# Tuning a minibinder against an Exiguobacterium DUF3885 protein

The target is a DUF3885 domain-containing protein from Exiguobacterium.

Target sequence: MHILKPNQFSGDALTEHIELEEELSPFLDRSDELNQAYFNAVIRKAKGLFDALFPKGEAFTLVYHVYGDHPGNTGMFRLIRDKSLRFQTTVIRSEEEEETLWTYIVPIPDRNQLHTSRLLEAICHQDFPPLRPRLRGWATSYPAVQFIHQTDGHVLFVYDDRGAYIRATSPTHLQSLKQKIPRPTCLKKT

Starting binder sequence: SIEIWIFDGEELAELSDKIHEILKDFGVDEEDIDRRQEVAYNILRDKYGYEEDIAAYLAFPFLDD

Structure prediction before any mutation:
Amino acid sequence: MHILKPNQFSGDALTEHIELEEELSPFLDRSDELNQAYFNAVIRKAKGLFDALFPKGEAFTLVYHVYGDHPGNTGMFRLIRDKSLRFQTTVIRSEEEEETLWTYIVPIPDRNQLHTSRLLEAICHQDFPPLRPRLRGWATSYPAVQFIHQTDGHVLFVYDDRGAYIRATSPTHLQSLKQKIPRPTCLKKT
Amino acid sequence: SIEIWIFDGEELAELSDKIHEILKDFGVDEEDIDRRQEVAYNILRDKYGYEEDIAAYLAFPFLDD
């Protein structure tokens, strides 16, 4: 299984970038106050992308990356229902020039084993500390979370409230994925 | 360099149950999360021979109960 690092998606020829919200702002106009309508819209679209790409009954692999000096408590165990499945994690420690990268690989045989809605909400709250739920362990970076379809090999990477990447295994596969995902329903009028 | 940890999920789930019973038998306060994690880490390292970083990682499941 070929796993891209978070920073490799933007340069990959088989990826498509998707903005989660294009009209609303995370802050109310001229304010430091958070705009709940923005986060509701962002989370709804993230859930829609997941539902389109990972239908019920189709297994996938949960992959997340964390930078830190130690293996961290990311809060991910609570999102996985079956205790033995939580421990079926492969952990890869990669030493880089000035940081350690931790890669966690969790096979999910059935999507009902993962609290995906709570996970996607936590991802979208990354840059907004007052918002709950959240991921994050002791002294580590916020987890970068990918979903990899077991049979088809396509990837959904929701990196925060701003956007996601989808990645295919071929150009034809990419076009097929693009037809599955939700498209903007808001049309501009004069 | 690259280091890979591969676990048997059923084996570790059983081990987690054993560690919970040991904590209960020693009377470790269920609400003292830091103490529970410390004791679990020591059991994993000293009794079951896990390397320090792995034991620290595995001790985490007691916080997610």
């Amino acid at each position: 299984m070929h796993i891209l690092k978070p920073n490799q998606f933007s340069g990959d020829a088989l990826t498509e970038h998707i903005e989660l919200e294009e009209e609303l702002s995370p802050f109310l106009d001229r304010s430091d106050e958070l705009n709940q309508a923005y986060f509701n819209a962002v989370i709804r679209k993230a859930k829609g992308l997941f539902d389109a790409l990972f239908p019920k009954g189709e297994a996938f692999t949960l992959v997340y990356h964390v930078y830190g000096d130690h293996p961290g408590n990311t809060g991910m165990f609570r999102l996985i229902r079956d205790k033995s499945l939580r421990f079926q994690t492969t952990v890869i420690r990669s030493e880089e020039e000035e940081e350690t990268l931790w890669t966690y690989i969790v096979p999910i045989p059935d999507r009902n084993q993962l609290h995906t809605s709570r996970l996607l909400e936590a991802i979208c709250h990354q840059d907004f500390p007052p918002l709950r739920p959240r991921l994050r362990g002791w002294a580590t970076s916020y987890p970068a979370v990918q979903f990899i379809h077991q049979t088809d090999g396509h990837v959904l990477f929701v990196y925060d409230d701003r956007g996601a990447y989808i990645r295919a295994t071929s150009p034809t596969h990419l076009q097929s994925l693009k037809q599955k995902i939700p498209r903007p329903t808001c049309l501009k009028k004069t | 360099s690259i280091e890979i940890w591969i676990f048997d999920g059923e084996e570790l789930a059983e081990l987690s149950d054993k560690i919970h019973e040991i904590l209960k038998d020693f009377g470790v306060d269920e609400e003292d999360i830091d103490r529970r994690q410390e004791v679990a880490y020591n059991i994993l390292r000293d009794k079951y021979g896990y390397e320090e970083d792995i034991a620290a990682y595995l001790a985490f499941p007691f916080l997610d109960d």

All structures here are predicted, and every binding outcome is computed from them rather than measured.

## Mutant 1: I2Q and W5S

Two mutations alter the binder's strand, I2Q and W5S. I2 only grazes target I92, R93 and S94, whereas W5 lies against target P71, V91 and W102 and pairs its backbone with V91.

The predicted outcome is a steep decline in binding, so the starting sequence remains the working design, against which the next mutant is compared. No reliable binding pose emerges. Loss of the broad tryptophan ring is the likelier cause, although the two effects cannot be separated.

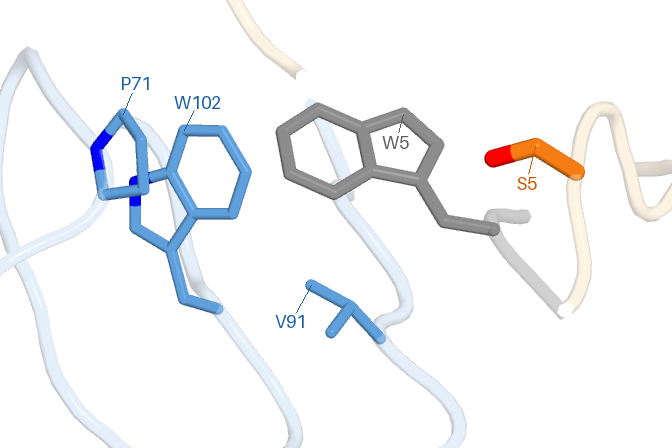
W5S, overlaid on the earlier pose near target P71, V91 and W102, with the old side chain gray, the new one orange and target residues blue. Only one of the repeated predictions is pictured each time, with dashes for its possible hydrogen bonds; a bond that most other predictions lack is treated as absent in the text.

## Mutant 2: D64T

In the binder's C-terminal loop, D64 rests against target R78 and forms a salt bridge with it. The D64T variant is predicted to bind about as well as the working design and is not kept.

Threonine only brushes target F77 and R78. Binder F7 and G9 also lose their backbone hydrogen bonds to target Q88, and binder Y57 leaves target F77. The salt bridge therefore seems dispensable.

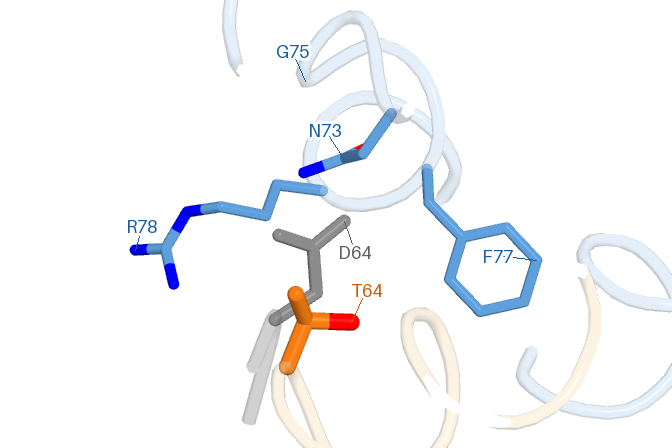
D64T beside target N73, G75, F77 and R78.

## Mutant 3: L58I

L58, in the binder's third helix, makes only glancing contact with target F87. With L58I, the binder is expected to hold the target far less tightly, and leucine stays.

The mutant cannot be placed with confidence, a result that so slight a contact does not explain. Isoleucine branches nearer the backbone and may disturb the binder's own helix packing.

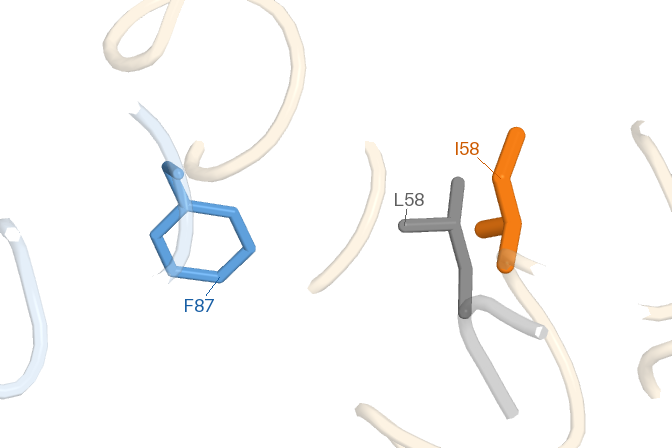
L58I beside target F87.

## Mutant 4: W5D

W5D puts a short, acidic side chain in place of the binder ring that covers target P71, V91 and W102. The verdict is much poorer predicted binding, so tryptophan is retained.

No convincing complex is obtained. This single mutation shows that position 5 matters in itself, probably because aspartate gives up the ring's packing and brings a charge to a nonpolar patch.

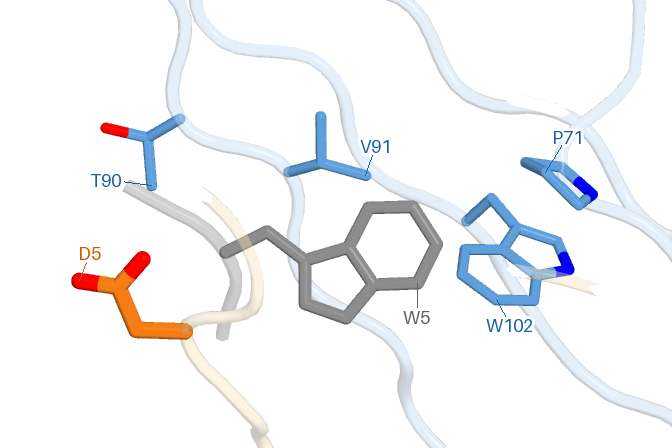
W5D among target P71, T90, V91 and W102.

## Mutant 5: L12F

L12, in the binder's first helix, leans on target F87. Carrying L12F, the binder is predicted to bind much worse than the working design, which stands.

Its position on the target becomes uncertain. Phenylalanine is hydrophobic too, so the likely problem is shape: a rigid ring may not fit the space that leucine occupies.

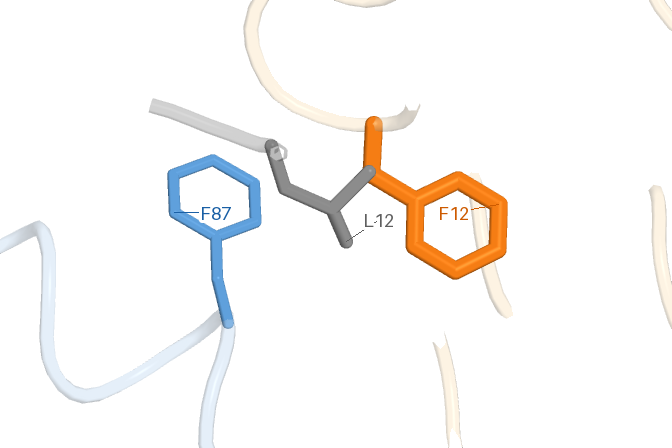
L12F beside target F87.

## Mutant 6: W5Y and G9D

The binder receives W5Y in its strand and G9D in its first helix. W5 sits on target P71, V91 and W102, while G9 makes a backbone hydrogen bond to target Q88. The computed result is a large drop in binding, and neither mutation is kept.

There is no dependable pose to inspect. Tyrosine may cover the patch too poorly, aspartate may be unwelcome near target F87, or both.

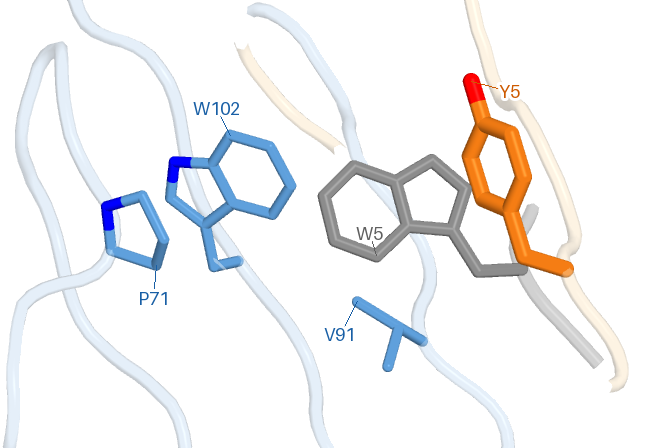
W5Y among target P71, V91 and W102.

## Mutant 7: G9T and L12M

G9T and L12M both lie in the binder's first helix, where G9 hydrogen-bonds to target Q88 and L12 meets target F87. This variant is a stronger binder in the prediction and becomes the working design.

T9 and M12 both press against F87. Binder F60 gains contact with target G72, and binder D64 gains a backbone hydrogen bond to target R86. Meanwhile, binder F7, S16 and D17 lose their links to target Q88, F87 and K83, respectively. A better fit around F87 may explain the gain, but neither mutation can be credited alone.

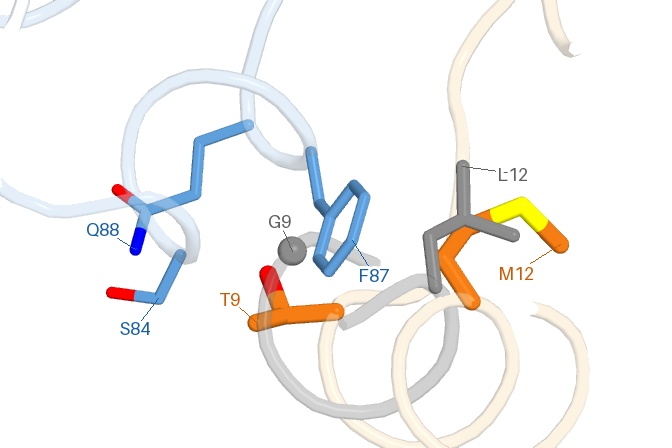
G9T and L12M near target S84, F87 and Q88.

## Mutant 8: T9P

Binder T9 now rests on target F87. With T9P, the modelled binder grips the target much less tightly, so threonine stays.

Proline contacts target Q88 instead. Binder W5 and E51 gain contacts with target R93, while binder D65 loses a salt bridge to target R86. Proline's constrained backbone may shift how this design sits, although these changes do not clearly account for so large a loss.

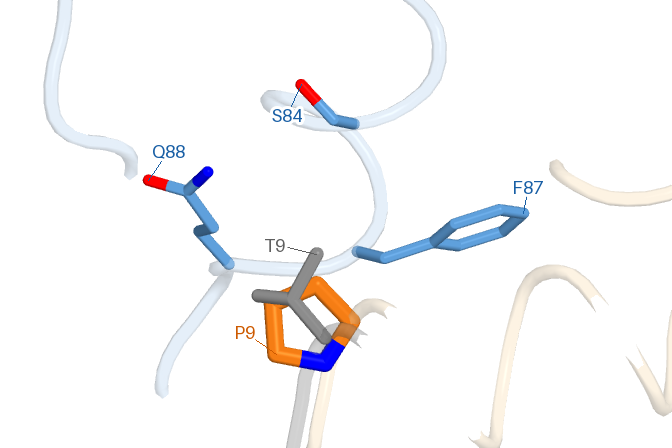
T9P near target S84, F87 and Q88.

## Mutant 9: M12R

M12R replaces the binder methionine that lies against target F87. The upshot is far poorer predicted binding, and methionine is retained.

The mutant finds no trustworthy pose. Arginine is flexible like methionine, but its charge is probably costly to bury against F87 and may be repelled by nearby target R86.

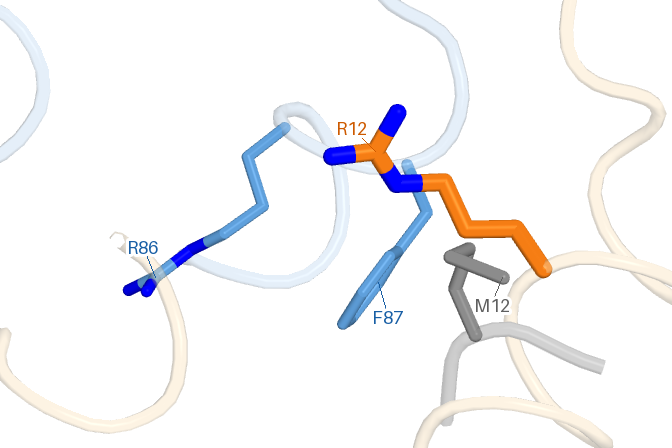
M12R beside target R86 and F87.

## Mutant 10: F7L

F7, in the loop after the binder's strand, only skims target F87, T89 and V91. Carrying F7L, the binder is expected to bind far worse than the working design, so the mutation is dropped.

The predicted complex is unreliable, and the light original contacts offer little explanation. The ring may brace the binder's strand against its helices in a way that leucine cannot.

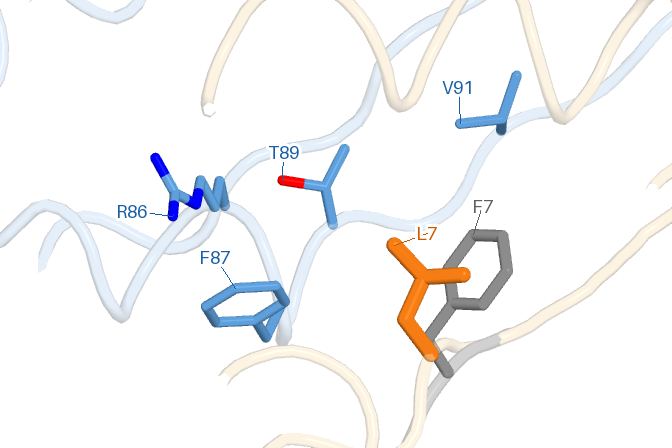
F7L near target R86, F87, T89 and V91.

## Mutant 11: D53V

D53V alters the binder's third helix. In the working design, D53 hydrogen-bonds to target H70, forms a salt bridge with target R93 and nestles against target P71 and W102. The predicted outcome is a sharp decline in binding, and aspartate stays.

No clear docking arrangement remains. Valine's side chain can supply neither the hydrogen bond nor the charge, which plausibly explains the loss.

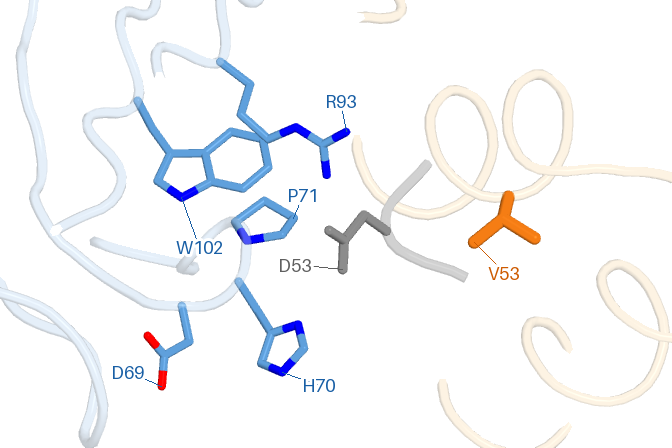
D53V, overlaid on the earlier pose near target H70, P71, R93 and W102.

## Mutant 12: F60I

F60, in the binder's third helix, lies against target loop residues G72 and N73. The F60I variant is computed to be a stronger binder and takes over as the working design.

Isoleucine preserves those contacts and also reaches target F77, suggesting that a compact, branched side chain fits this corner better than a flat ring. A salt bridge also appears between binder D34 and target R136, though its contribution is unclear.

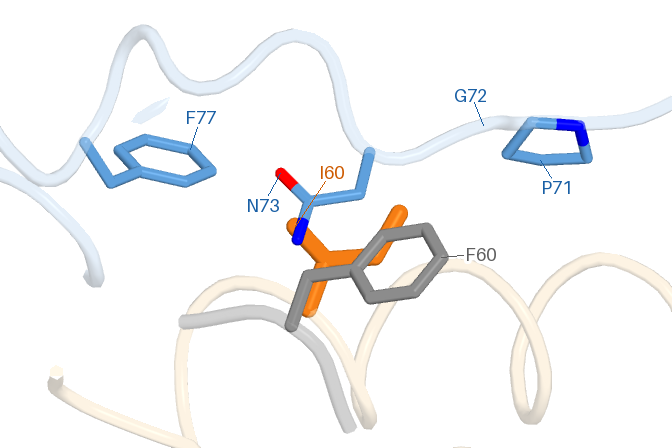
F60I among target P71, G72, N73 and F77.

## Mutant 13: D64T

In the current working design, binder D64 has no salt bridge to target R78 and merely grazes target R86. With D64T, the binder is predicted to bind more tightly, and the mutation is carried forward.

T64 settles against target F77, R78 and R86 and makes a backbone hydrogen bond to R86, while the bridge from binder D34 to target R136 disappears. The same mutation is neutral in mutant 2, so the intervening changes probably position the tail where threonine can pack usefully.

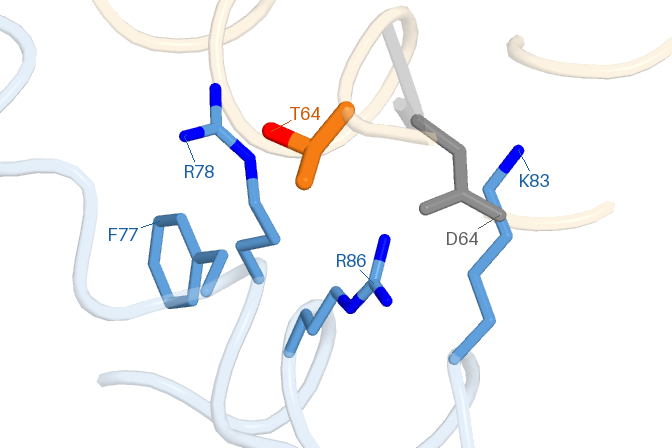
D64T among target F77, R78, K83 and R86.

## Mutant 14: I4E and F62D

I4E and F62D make two hydrophobic binder residues acidic. I4, in the strand, contacts target I92, and F62, in the third helix, contacts target F87. The net result is much poorer predicted binding, and both are discarded.

The binder has no well-defined placement. Either charge could spoil a nonpolar contact or destabilize the fold, and this pair does not reveal which matters more.

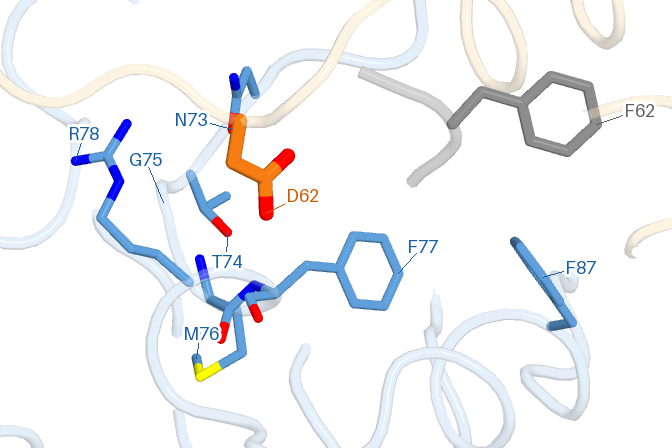
F62D, overlaid on the earlier pose with target residues including F77, R78 and F87.

## Mutant 15: E14K and A56I

E14K lies in the binder's first helix and A56I in its third, and neither original residue touches the target consistently. Carrying both, the binder is predicted to bind better and becomes the working design.

I56 now reaches target H70 and P71, whereas K14 still makes no lasting contact. The added packing is the more visible explanation, but an indirect benefit from lysine cannot be excluded.

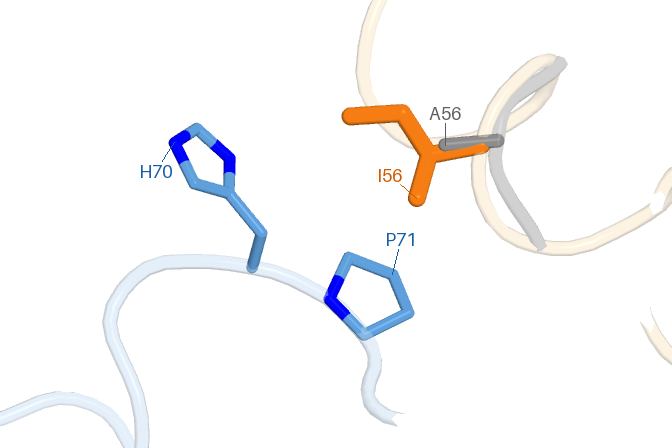
A56I beside target H70 and P71.

## Mutant 16: D53L

D53L replaces the binder aspartate that bonds with target H70 and R93 and rests against target P71 and W102. The outcome is a large fall in computed binding, leaving the working design unchanged.

As with valine, no credible pose results. Two differently shaped hydrophobic residues fare alike, which suggests that this site depends on aspartate's polar interactions.

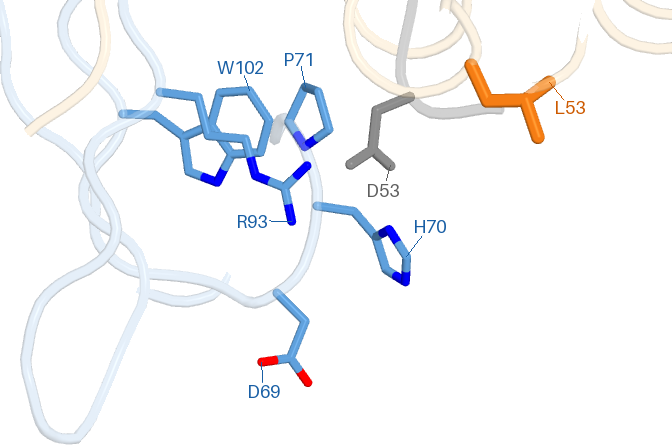
D53L, overlaid on the earlier pose near target H70, P71, R93 and W102.

## Mutant 17: T9P

Binder T9 lies against target Q88 in the present working design. The T9P variant is about equal to that design in predicted binding, and threonine is retained.

Proline touches both target F87 and Q88, while binder P61 loses contact with F87. Unlike in mutant 8, proline here reaches F87, which may help explain why it is tolerated.

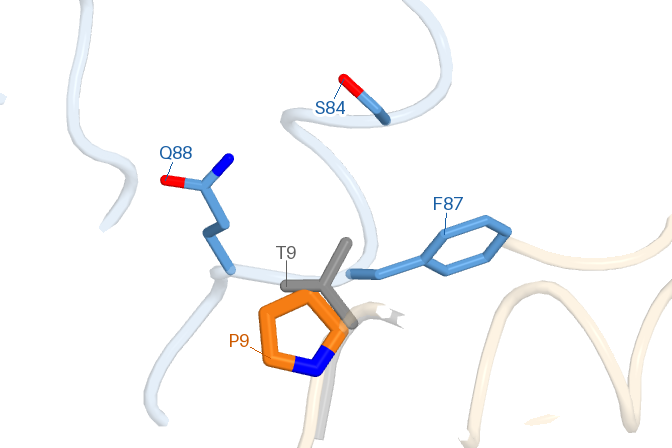
T9P near target S84, F87 and Q88.

## The resulting design

The best design overall is mutant 15, which carries G9T, L12M, E14K, A56I, F60I and D64T. It is predicted to bind far better than the starting design, and its interface is modelled with confidence.

Final binder sequence: SIEIWIFDTEEMAKLSDKIHEILKDFGVDEEDIDRRQEVAYNILRDKYGYEEDIAIYLAIPFLTD

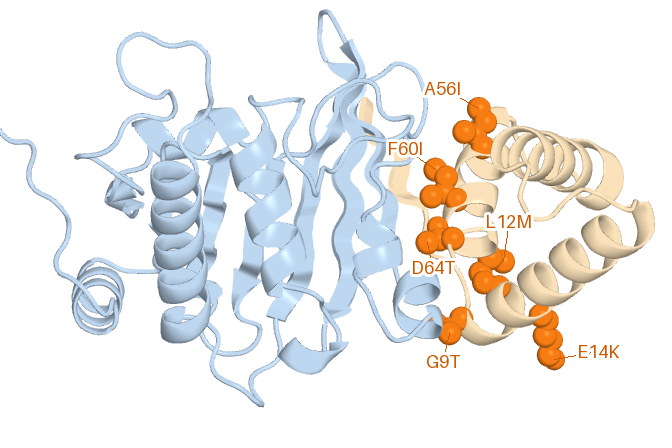
The whole final complex, with the target pale blue, the binder pale orange and side chains that differ from the start as orange spheres.

## What this target wants from a binder

The predictions favor a binder strand whose backbone pairs with target V91, R93 and E95. On that strand, I4 meets target I92, and W5 spreads its large ring over target P71, V91 and W102. Nearby, binder position 53 favors aspartate, which engages target H70 and R93.

Much of the remaining interface rewards closely fitted, uncharged side chains. Binder I56, Y57 and I60 cover the target surface from H70 to F77, while binder M12, P61 and F62 gather around target F87. Threonine suits binder position 9 alongside M12, and it helps at position 64 once the tail can pack against target F77, R78 and R86.

The predictions argue against small polar residues at binder position 5, hydrophobic replacements for D53, phenylalanine or arginine at 12, and acidic residues at 4 and 62 together. Proline at 9 is neutral at best. Binder F7 and L58 are best preserved as well: they make little contact with the target, yet even modest substitutions there sharply weaken predicted binding.